The target was a DUF3958 family protein from Carnobacterium.

Target sequence: MINKTVEEATYELRQITEQLDDNRRAFTEHYRKKDDVSVIFQEVTQSFHEDKEIWKEGEMRYKSDSIFDEVSSCQSKFWNQYEDDLDELEREHSDLYQKETDLMTEKKELLEKETTK

Starting antibody Fv, with each chain numbered sequentially: VH: DVQLQESGPSLVKPSQTLSLTCSVTGDSITGKQWSWIRKFPGNRLEYMGYVFFDDDIFYNPSLKSRISITRDTSKNQYYLDLNSVTTEDTATYYCANLRRDYWGQGTLVTVSA VL: DIVLTQSPATLSVTPGNSVSLSCRASQSITFFLHWYQQKSHESPRLLIKAASILLSGIPSRFSGSGSGTDFTLSINSVETEDFGMYFCQQNYVKLVTFGGGTKLEIK

Predicted complex (target, then binder):
Amino acid sequence: MINKTVEEATYELRQITEQLDDNRRAFTEHYRKKDDVSVIFQEVTQSFHEDKEIWKEGEMRYKSDSIFDEVSSCQSKFWNQYEDDLDELEREHSDLYQKETDLMTEKKELLEKETTK
Amino acid sequence: DVQLQESGPSLVKPSQTLSLTCSVTGDSITGKQWSWIRKFPGNRLEYMGYVFFDDDIFYNPSLKSRISITRDTSKNQYYLDLNSVTTEDTATYYCANLRRDYWGQGTLVTVSA
Amino acid sequence: DIVLTQSPATLSVTPGNSVSLSCRASQSITFFLHWYQQKSHESPRLLIKAASILLSGIPSRFSGSGSGTDFTLSINSVETEDFGMYFCQQNYVKLVTFGGGTKLEIK
């Protein structure tokens, strides 16, 4: 095995820093998606509220309620996936942060070896 | 096994700054939103704000001129500073990550002359 | 600000009976309503997220329903360990708010 140089550790650290920046941007976009999708669901819910004022009874009322139930199920599934994706972003961040910490420690040890020679 | 622990004074005089520390063990604080919540006498809960990244912070507008939430990733801690306190700031203060349902045990801070 | 109004303020129940706790939001919050239990001298504990999703480790006698503005926490066959405070909480917007709470106590 070849021992890592300070220059190699520095290069790898720069690459990890760029990946942490990408991860941070992914968080920002993911939270914006929550805001945007919440507006869409609010508009859909309002549309079904308006349908209740038009179709108060009968077959059209039943069909509208059935469709709303299906949309509500889709909303729940969407938010579950949204949370799973957040878990993945957090896991990615933790992994990258640990790699950065390990590389910083390794670089410090390599620099100390150079100064004690 | 993640644990949160609040620390700081239990008694603060009016007009002073209330400063609390949340120490997190078992996980890194980076990449997650970390909140302060307080519970007043009478069981009313108030969300105070969060810190996410150092430049991504949110404060309850009712506290905006008085509150500061900061973090130190090297110590795995985050902090609450509440300036110019009055007796109305008497509450049990919690640090929390709401998404993960992590809560500290809470610390009662009394503001009294 | 989104106000969450919980009712009743206090609910007395004999163990074994079922109860429902109400939370009403001042505007639509879609599914971003969460239910917490807080027992004396303890921190809040999340029971239900996103109106209806029961967290792992929470007894199946707890369930949640509703969307938009009207939400319900139901406890089927209340046990003595269930009494305490119950709070609803919304995170539809960045300013998180909590309901005033419902105290569940033994009749």

Nothing was measured in the lab, so every structure and every effect described here is a computed prediction.

The first candidate combined light-chain F32L and Y92H. Phe32 had packed against the target's Lys34 and Trp79, while Tyr92 lay against Ser38 and hydrogen-bonded to Gln42. When these substitutions were introduced, the predicted verdict was severe impairment relative to the starting design, the initial baseline. No reliable pose emerged. Both side chains became smaller, which may have loosened neighbouring contacts together.

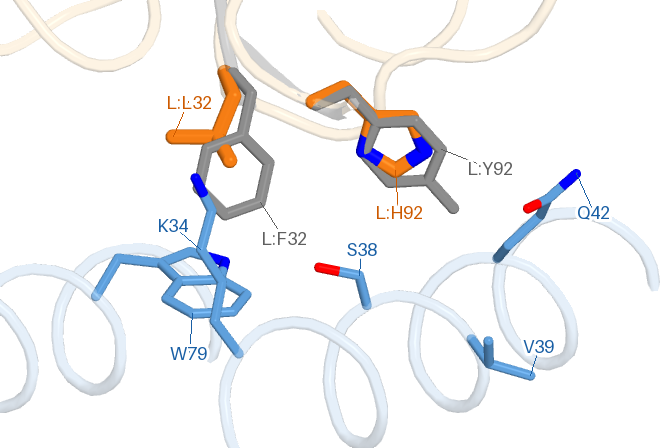
Light-chain F32L and Y92H are laid onto the earlier pose near target Lys34, Ser38, Gln42 and Trp79, with old side chains gray, new ones orange and target residues blue. The close-ups each come from a single predicted structure, whose polar contacts are dashed; a bond that most other predictions lack is treated as absent in the text.

Next came heavy-chain T30F and D55N. Thr30 had hydrogen-bonded to the target's His93 and packed against it and Tyr97, whereas Asp55 only grazed Arg24. With both in place, modelled binding was far weaker than for the baseline, and the antibody could not be placed with confidence. Phenylalanine adds bulk without a hydroxyl, and asparagine removes a charge near an arginine, so either could have been responsible.

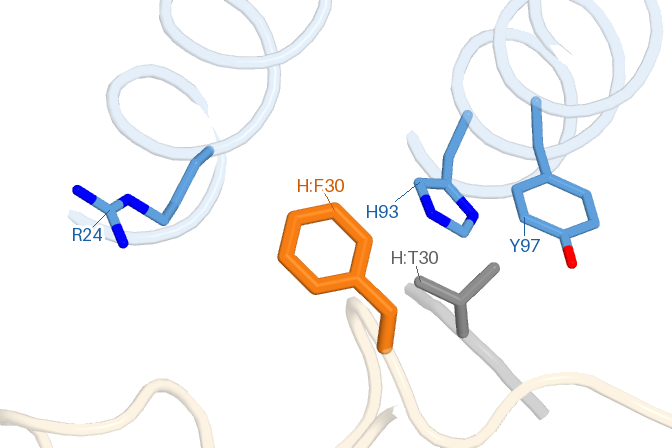
Heavy-chain T30F is shown with target Arg24, His93 and Tyr97.

Heavy-chain R99L was paired with light-chain Y92S. Arg99 had formed salt bridges with the target's Glu83, Asp87 and Glu90 and rested on Leu86; Tyr92 met Ser38 and Gln42. The computed binding outlook was strongly negative, with no dependable pose. Leucine cannot balance an acidic cluster, a plausible cause, although the loss of the tyrosine ring may also have mattered.

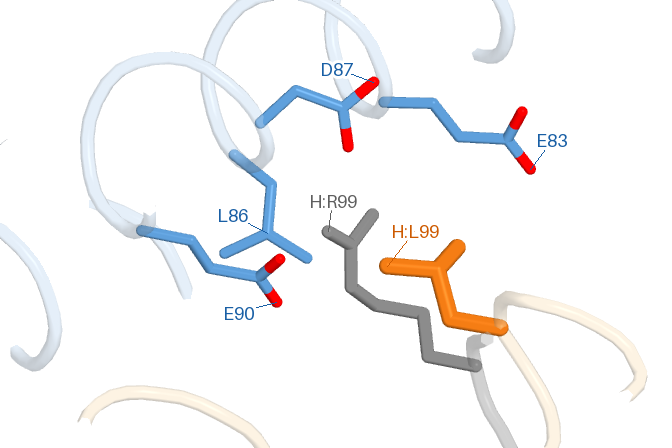
Heavy-chain R99L is shown with target Glu83, Leu86, Asp87 and Glu90.

Heavy-chain Q33Y and F52H changed a glutamine that brushed the target's Tyr31 and a phenylalanine that packed against Phe27 and Tyr31. What they produced was much weaker predicted binding and an unresolved pose. The polar histidine may have suited this aromatic patch poorly, or the added tyrosine may have crowded it.

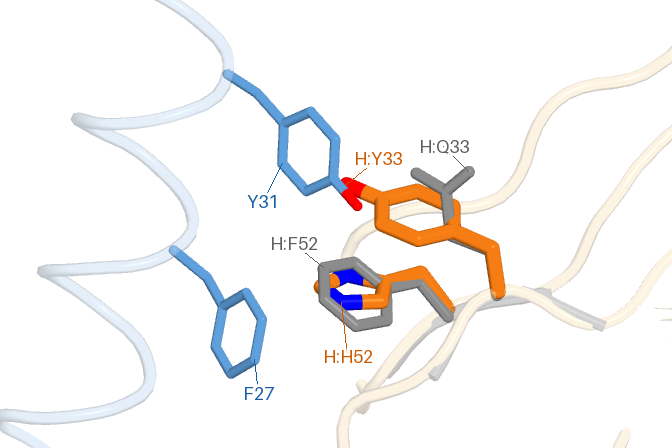
Heavy-chain Q33Y and F52H are laid onto the earlier pose beside target Phe27 and Tyr31.

Heavy-chain R99P and R100Q replaced adjacent CDR-H3 arginines, the first bridging to the target's Glu83, Asp87 and Glu90, the second to Asp87. This candidate's predicted affinity came out far behind the baseline's, without a trustworthy pose. The loop had lost its positive charge opposite an acidic surface, and proline may also have distorted its backbone.

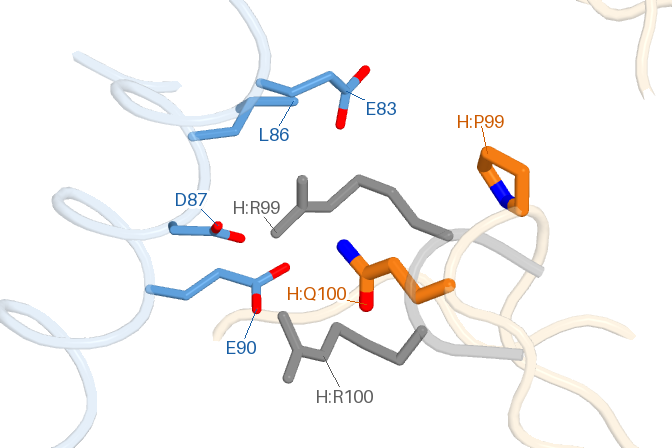
Heavy-chain R99P and R100Q are laid onto the earlier pose near target Glu83, Leu86, Asp87 and Glu90.

Heavy-chain G31L and K32N lay in CDR-H1, where Gly31 lightly touched the target's Phe27, Glu90 and His93, and Lys32 packed against Glu90. Once they were introduced, the computed verdict was heavy impairment, and no clear binding mode remained. A glycine so near the target may leave little room for a side chain, and asparagine removed a favorable charge.

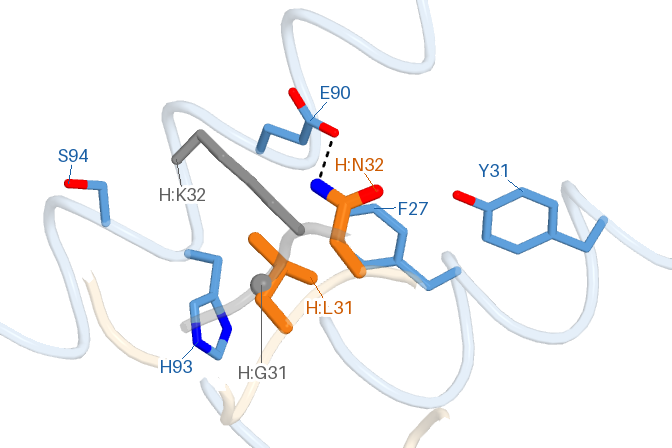
Heavy-chain G31L and K32N are shown with target Phe27, Tyr31, Glu90, His93 and Ser94.

Light-chain F31Y and F32I altered rings that had packed against the target's Trp79, with Phe31 also reaching Gln75 and Phe32 reaching Lys34. With these in place, predicted binding was about the same as for the baseline, which was retained. The new tyrosine lay against Ser72 and Gln75, the isoleucine kept only Trp79, and heavy-chain Lys32 lost its packing on Glu90. Gains and losses may have offset each other, and a ring at light-chain 32 was apparently not essential.

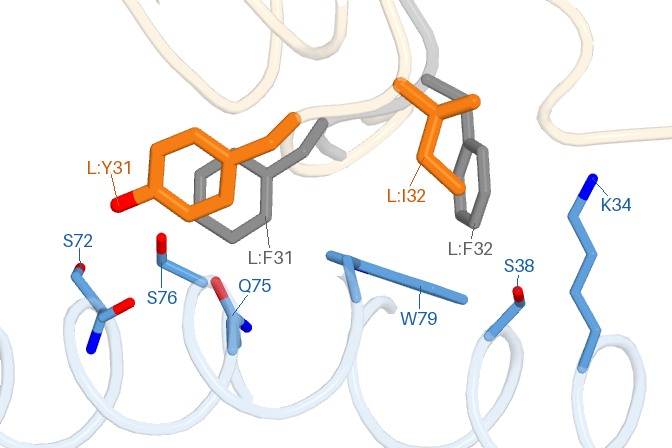
Light-chain F31Y and F32I are shown with target Lys34, Ser38, Ser72, Gln75, Ser76 and Trp79.

Light-chain I53A and Y92L shortened an isoleucine that skimmed the target's Asn80 and replaced the tyrosine contacting Ser38 and Gln42. The predicted binding outlook was positive, and this candidate became the baseline. Ala53 made no lasting contact and Leu92 only grazed Lys34, Ser38 and Gln42, but light-chain Ser28 gained a backbone hydrogen bond to Gln42. Smaller side chains may have let the light chain settle differently, though neither substitution could be credited alone.

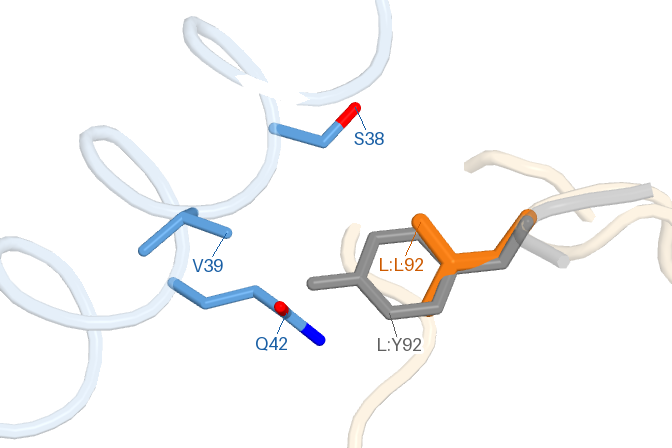
Light-chain Y92L is shown with target Ser38, Val39 and Gln42.

Heavy-chain K32R was combined with light-chain N91Y. Lys32 had rested against the target's Glu90, and Asn91 had made a backbone hydrogen bond with Lys34. The pair yielded far weaker modelled binding and no convincing pose. Charge was preserved, so the added bulk at either site was a possible cause.

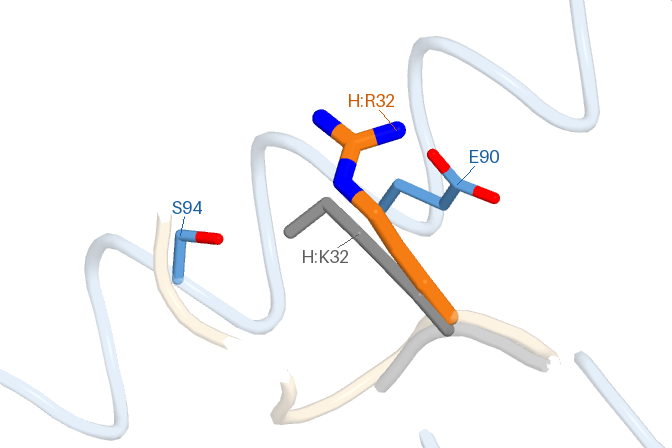
Heavy-chain K32R is laid onto the earlier pose near target Glu90 and Ser94.

Heavy-chain Q33W accompanied light-chain S28Q. Gln33 had only skimmed the target's Tyr31, and Ser28 made the backbone hydrogen bond to Gln42. Set against the baseline, predicted affinity came out behind. Yet Trp33 packed against Phe27, Tyr31 and Leu86, and Gln28 kept the hydrogen bond. The contacts did not explain the decline, a reminder that more packing need not mean a better design.

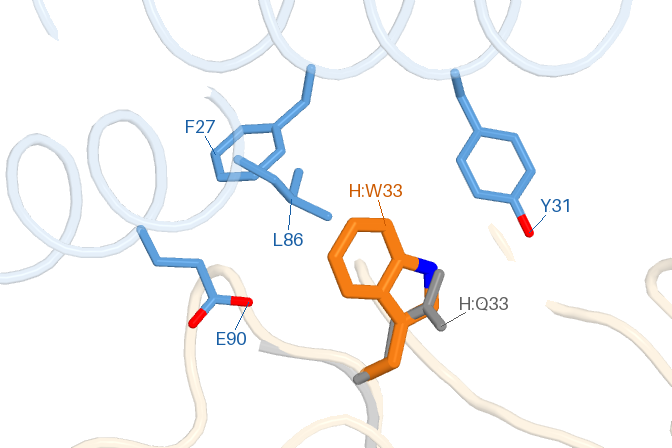
Heavy-chain Q33W is shown with target Phe27, Tyr31, Leu86 and Glu90.

Heavy-chain F53L and R99T replaced the ring lying against the target's Arg24, Phe27 and His93 and the arginine serving the acidic cluster. On their introduction, the predicted verdict was again severe impairment, with the pose left uncertain. Every replacement of Arg99 had now fared this way, suggesting that its charge and reach mattered, although each came with another substitution.

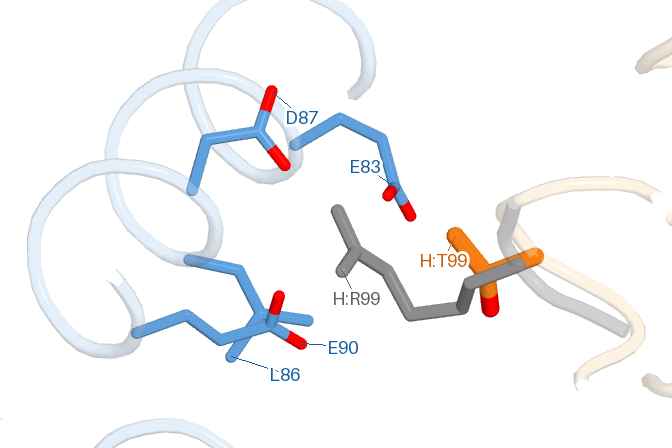
Heavy-chain R99T is laid onto the earlier pose near target Glu83, Leu86, Asp87 and Glu90.

Heavy-chain G31F and light-chain F32R changed the glycine beside the target's Phe27, Glu90 and His93 and the phenylalanine on Lys34 and Trp79. With both present, computed binding was much weaker than for the baseline, and no credible pose was found. As with leucine earlier, a large residue at heavy-chain 31 may not have fitted, and the arginine may have been repelled by Lys34.

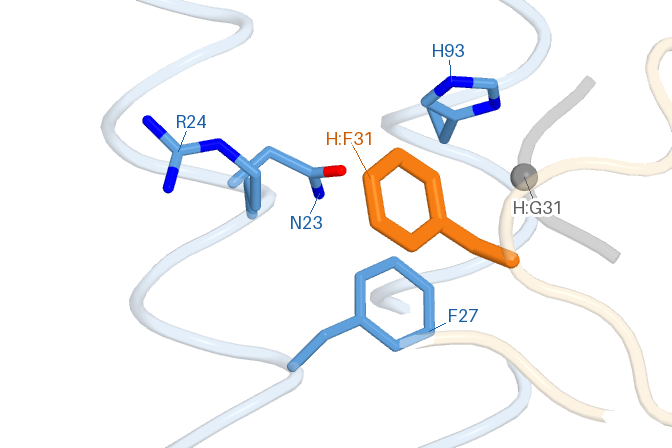
Heavy-chain G31F is shown with target Asn23, Arg24, Phe27 and His93.

Heavy-chain Q33E and F52L returned to the glutamine near the target's Tyr31 and the ring on Phe27 and Tyr31. The modelled binding outlook was negative. Glu33 hydrogen-bonded to Tyr31, and light-chain Thr30 and Leu92 gained packing on Gln75 and Gln42, respectively, but Leu52 touched only Tyr31. Losing Phe27, or bringing a negative charge near an acidic surface, may have outweighed these gains.

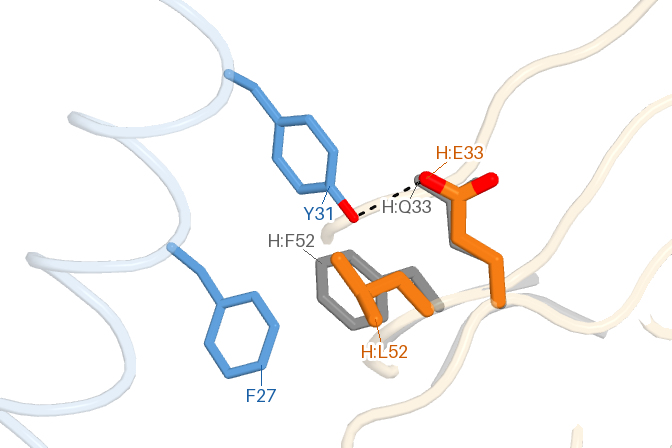
Heavy-chain Q33E and F52L are shown with target Phe27 and Tyr31.

Heavy-chain R100H was joined by light-chain F31I. In the baseline, Arg100 formed salt bridges with the target's Asp87 and Glu90, and Phe31 packed against Gln75 and Ser76. Together they produced tighter predicted binding, and both were carried forward. His100 hydrogen-bonded to Glu90 and packed against it, while Ile31 lay on Gln75 and Trp79. Renewed hydrophobic contact with Trp79 may have helped, and with Arg99 still present a second arginine seemed dispensable.

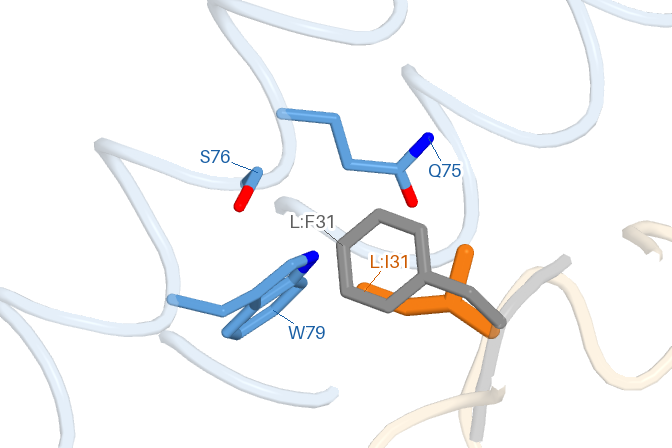
Light-chain F31I is shown with target Gln75, Ser76 and Trp79.

Heavy-chain T30D and F53W replaced the threonine on the target's His93 and Tyr97 and the phenylalanine on Arg24, Phe27 and His93. Expected affinity fell behind that of the baseline, and the antibody shifted position. Asp30 now touched Thr10, formed a salt bridge with Arg14 and made a backbone hydrogen bond with Lys107, while Trp53 lay against Arg14. The added charge or the larger ring may have fitted the original site poorly.

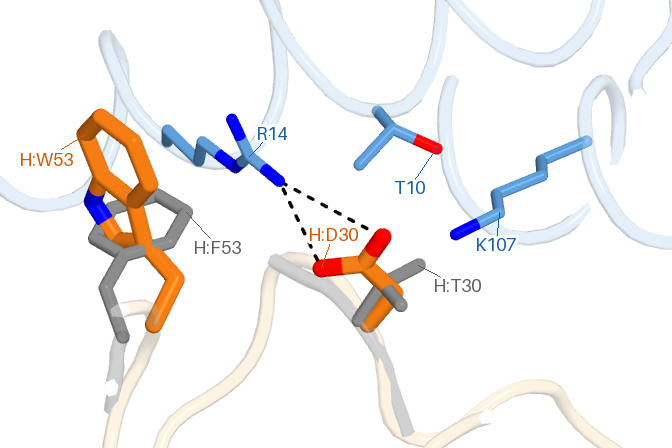
Heavy-chain T30D and F53W are shown with target Thr10, Arg14 and Lys107, with the old binder laid onto the new pose.

The best design carried heavy-chain R100H and light-chain F31I, I53A and Y92L. It was predicted to bind far better than the starting design, with moderate confidence in its interface.

Its sequence was: VH: DVQLQESGPSLVKPSQTLSLTCSVTGDSITGKQWSWIRKFPGNRLEYMGYVFFDDDIFYNPSLKSRISITRDTSKNQYYLDLNSVTTEDTATYYCANLRHDYWGQGTLVTVSA VL: DIVLTQSPATLSVTPGNSVSLSCRASQSITIFLHWYQQKSHESPRLLIKAASALLSGIPSRFSGSGSGTDFTLSINSVETEDFGMYFCQQNLVKLVTFGGGTKLEIK

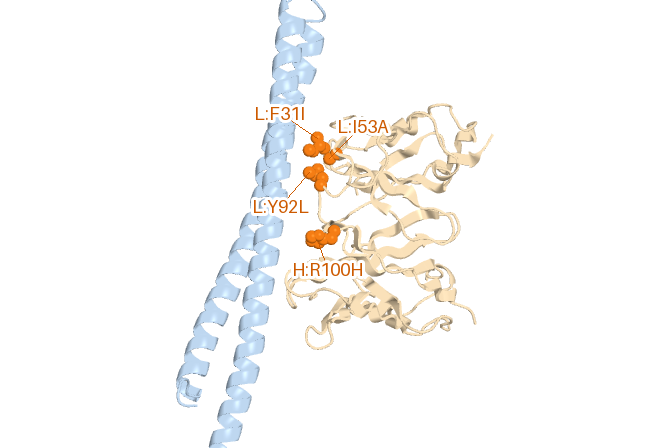
The whole final complex is shown with the target pale blue, the binder pale orange and the side chains that differ from the start as orange spheres.

Since substitutions always came in pairs, the lessons for single positions remained inferences. On this helical surface, the predictions favored a long, positive side chain at heavy-chain Arg99, facing the target's Glu83, Asp87 and Glu90, with heavy-chain Lys32 and the polar His100 beside Glu90. They favored aromatic packing by heavy-chain Phe52 and Phe53 around the target's Phe27, Tyr31, Arg24 and His93. Nearby, the heavy chain kept a small Thr30 against His93 and Tyr97, and an acidic Asp55 that formed a salt bridge with Arg24.

On the light chain, the predictions favored hydrophobic Ile31 and Phe32 against the target's Trp79, leucine at position 92, and backbone hydrogen bonds from Ser28 to Gln42 and from Asn91 to Lys34. They disfavored candidates that removed heavy-chain Arg99, replaced heavy-chain Phe52 or Phe53, added bulk at heavy-chain positions 30 to 33 or light-chain 91, or placed a positive charge at light-chain 32 beside the target's Lys34.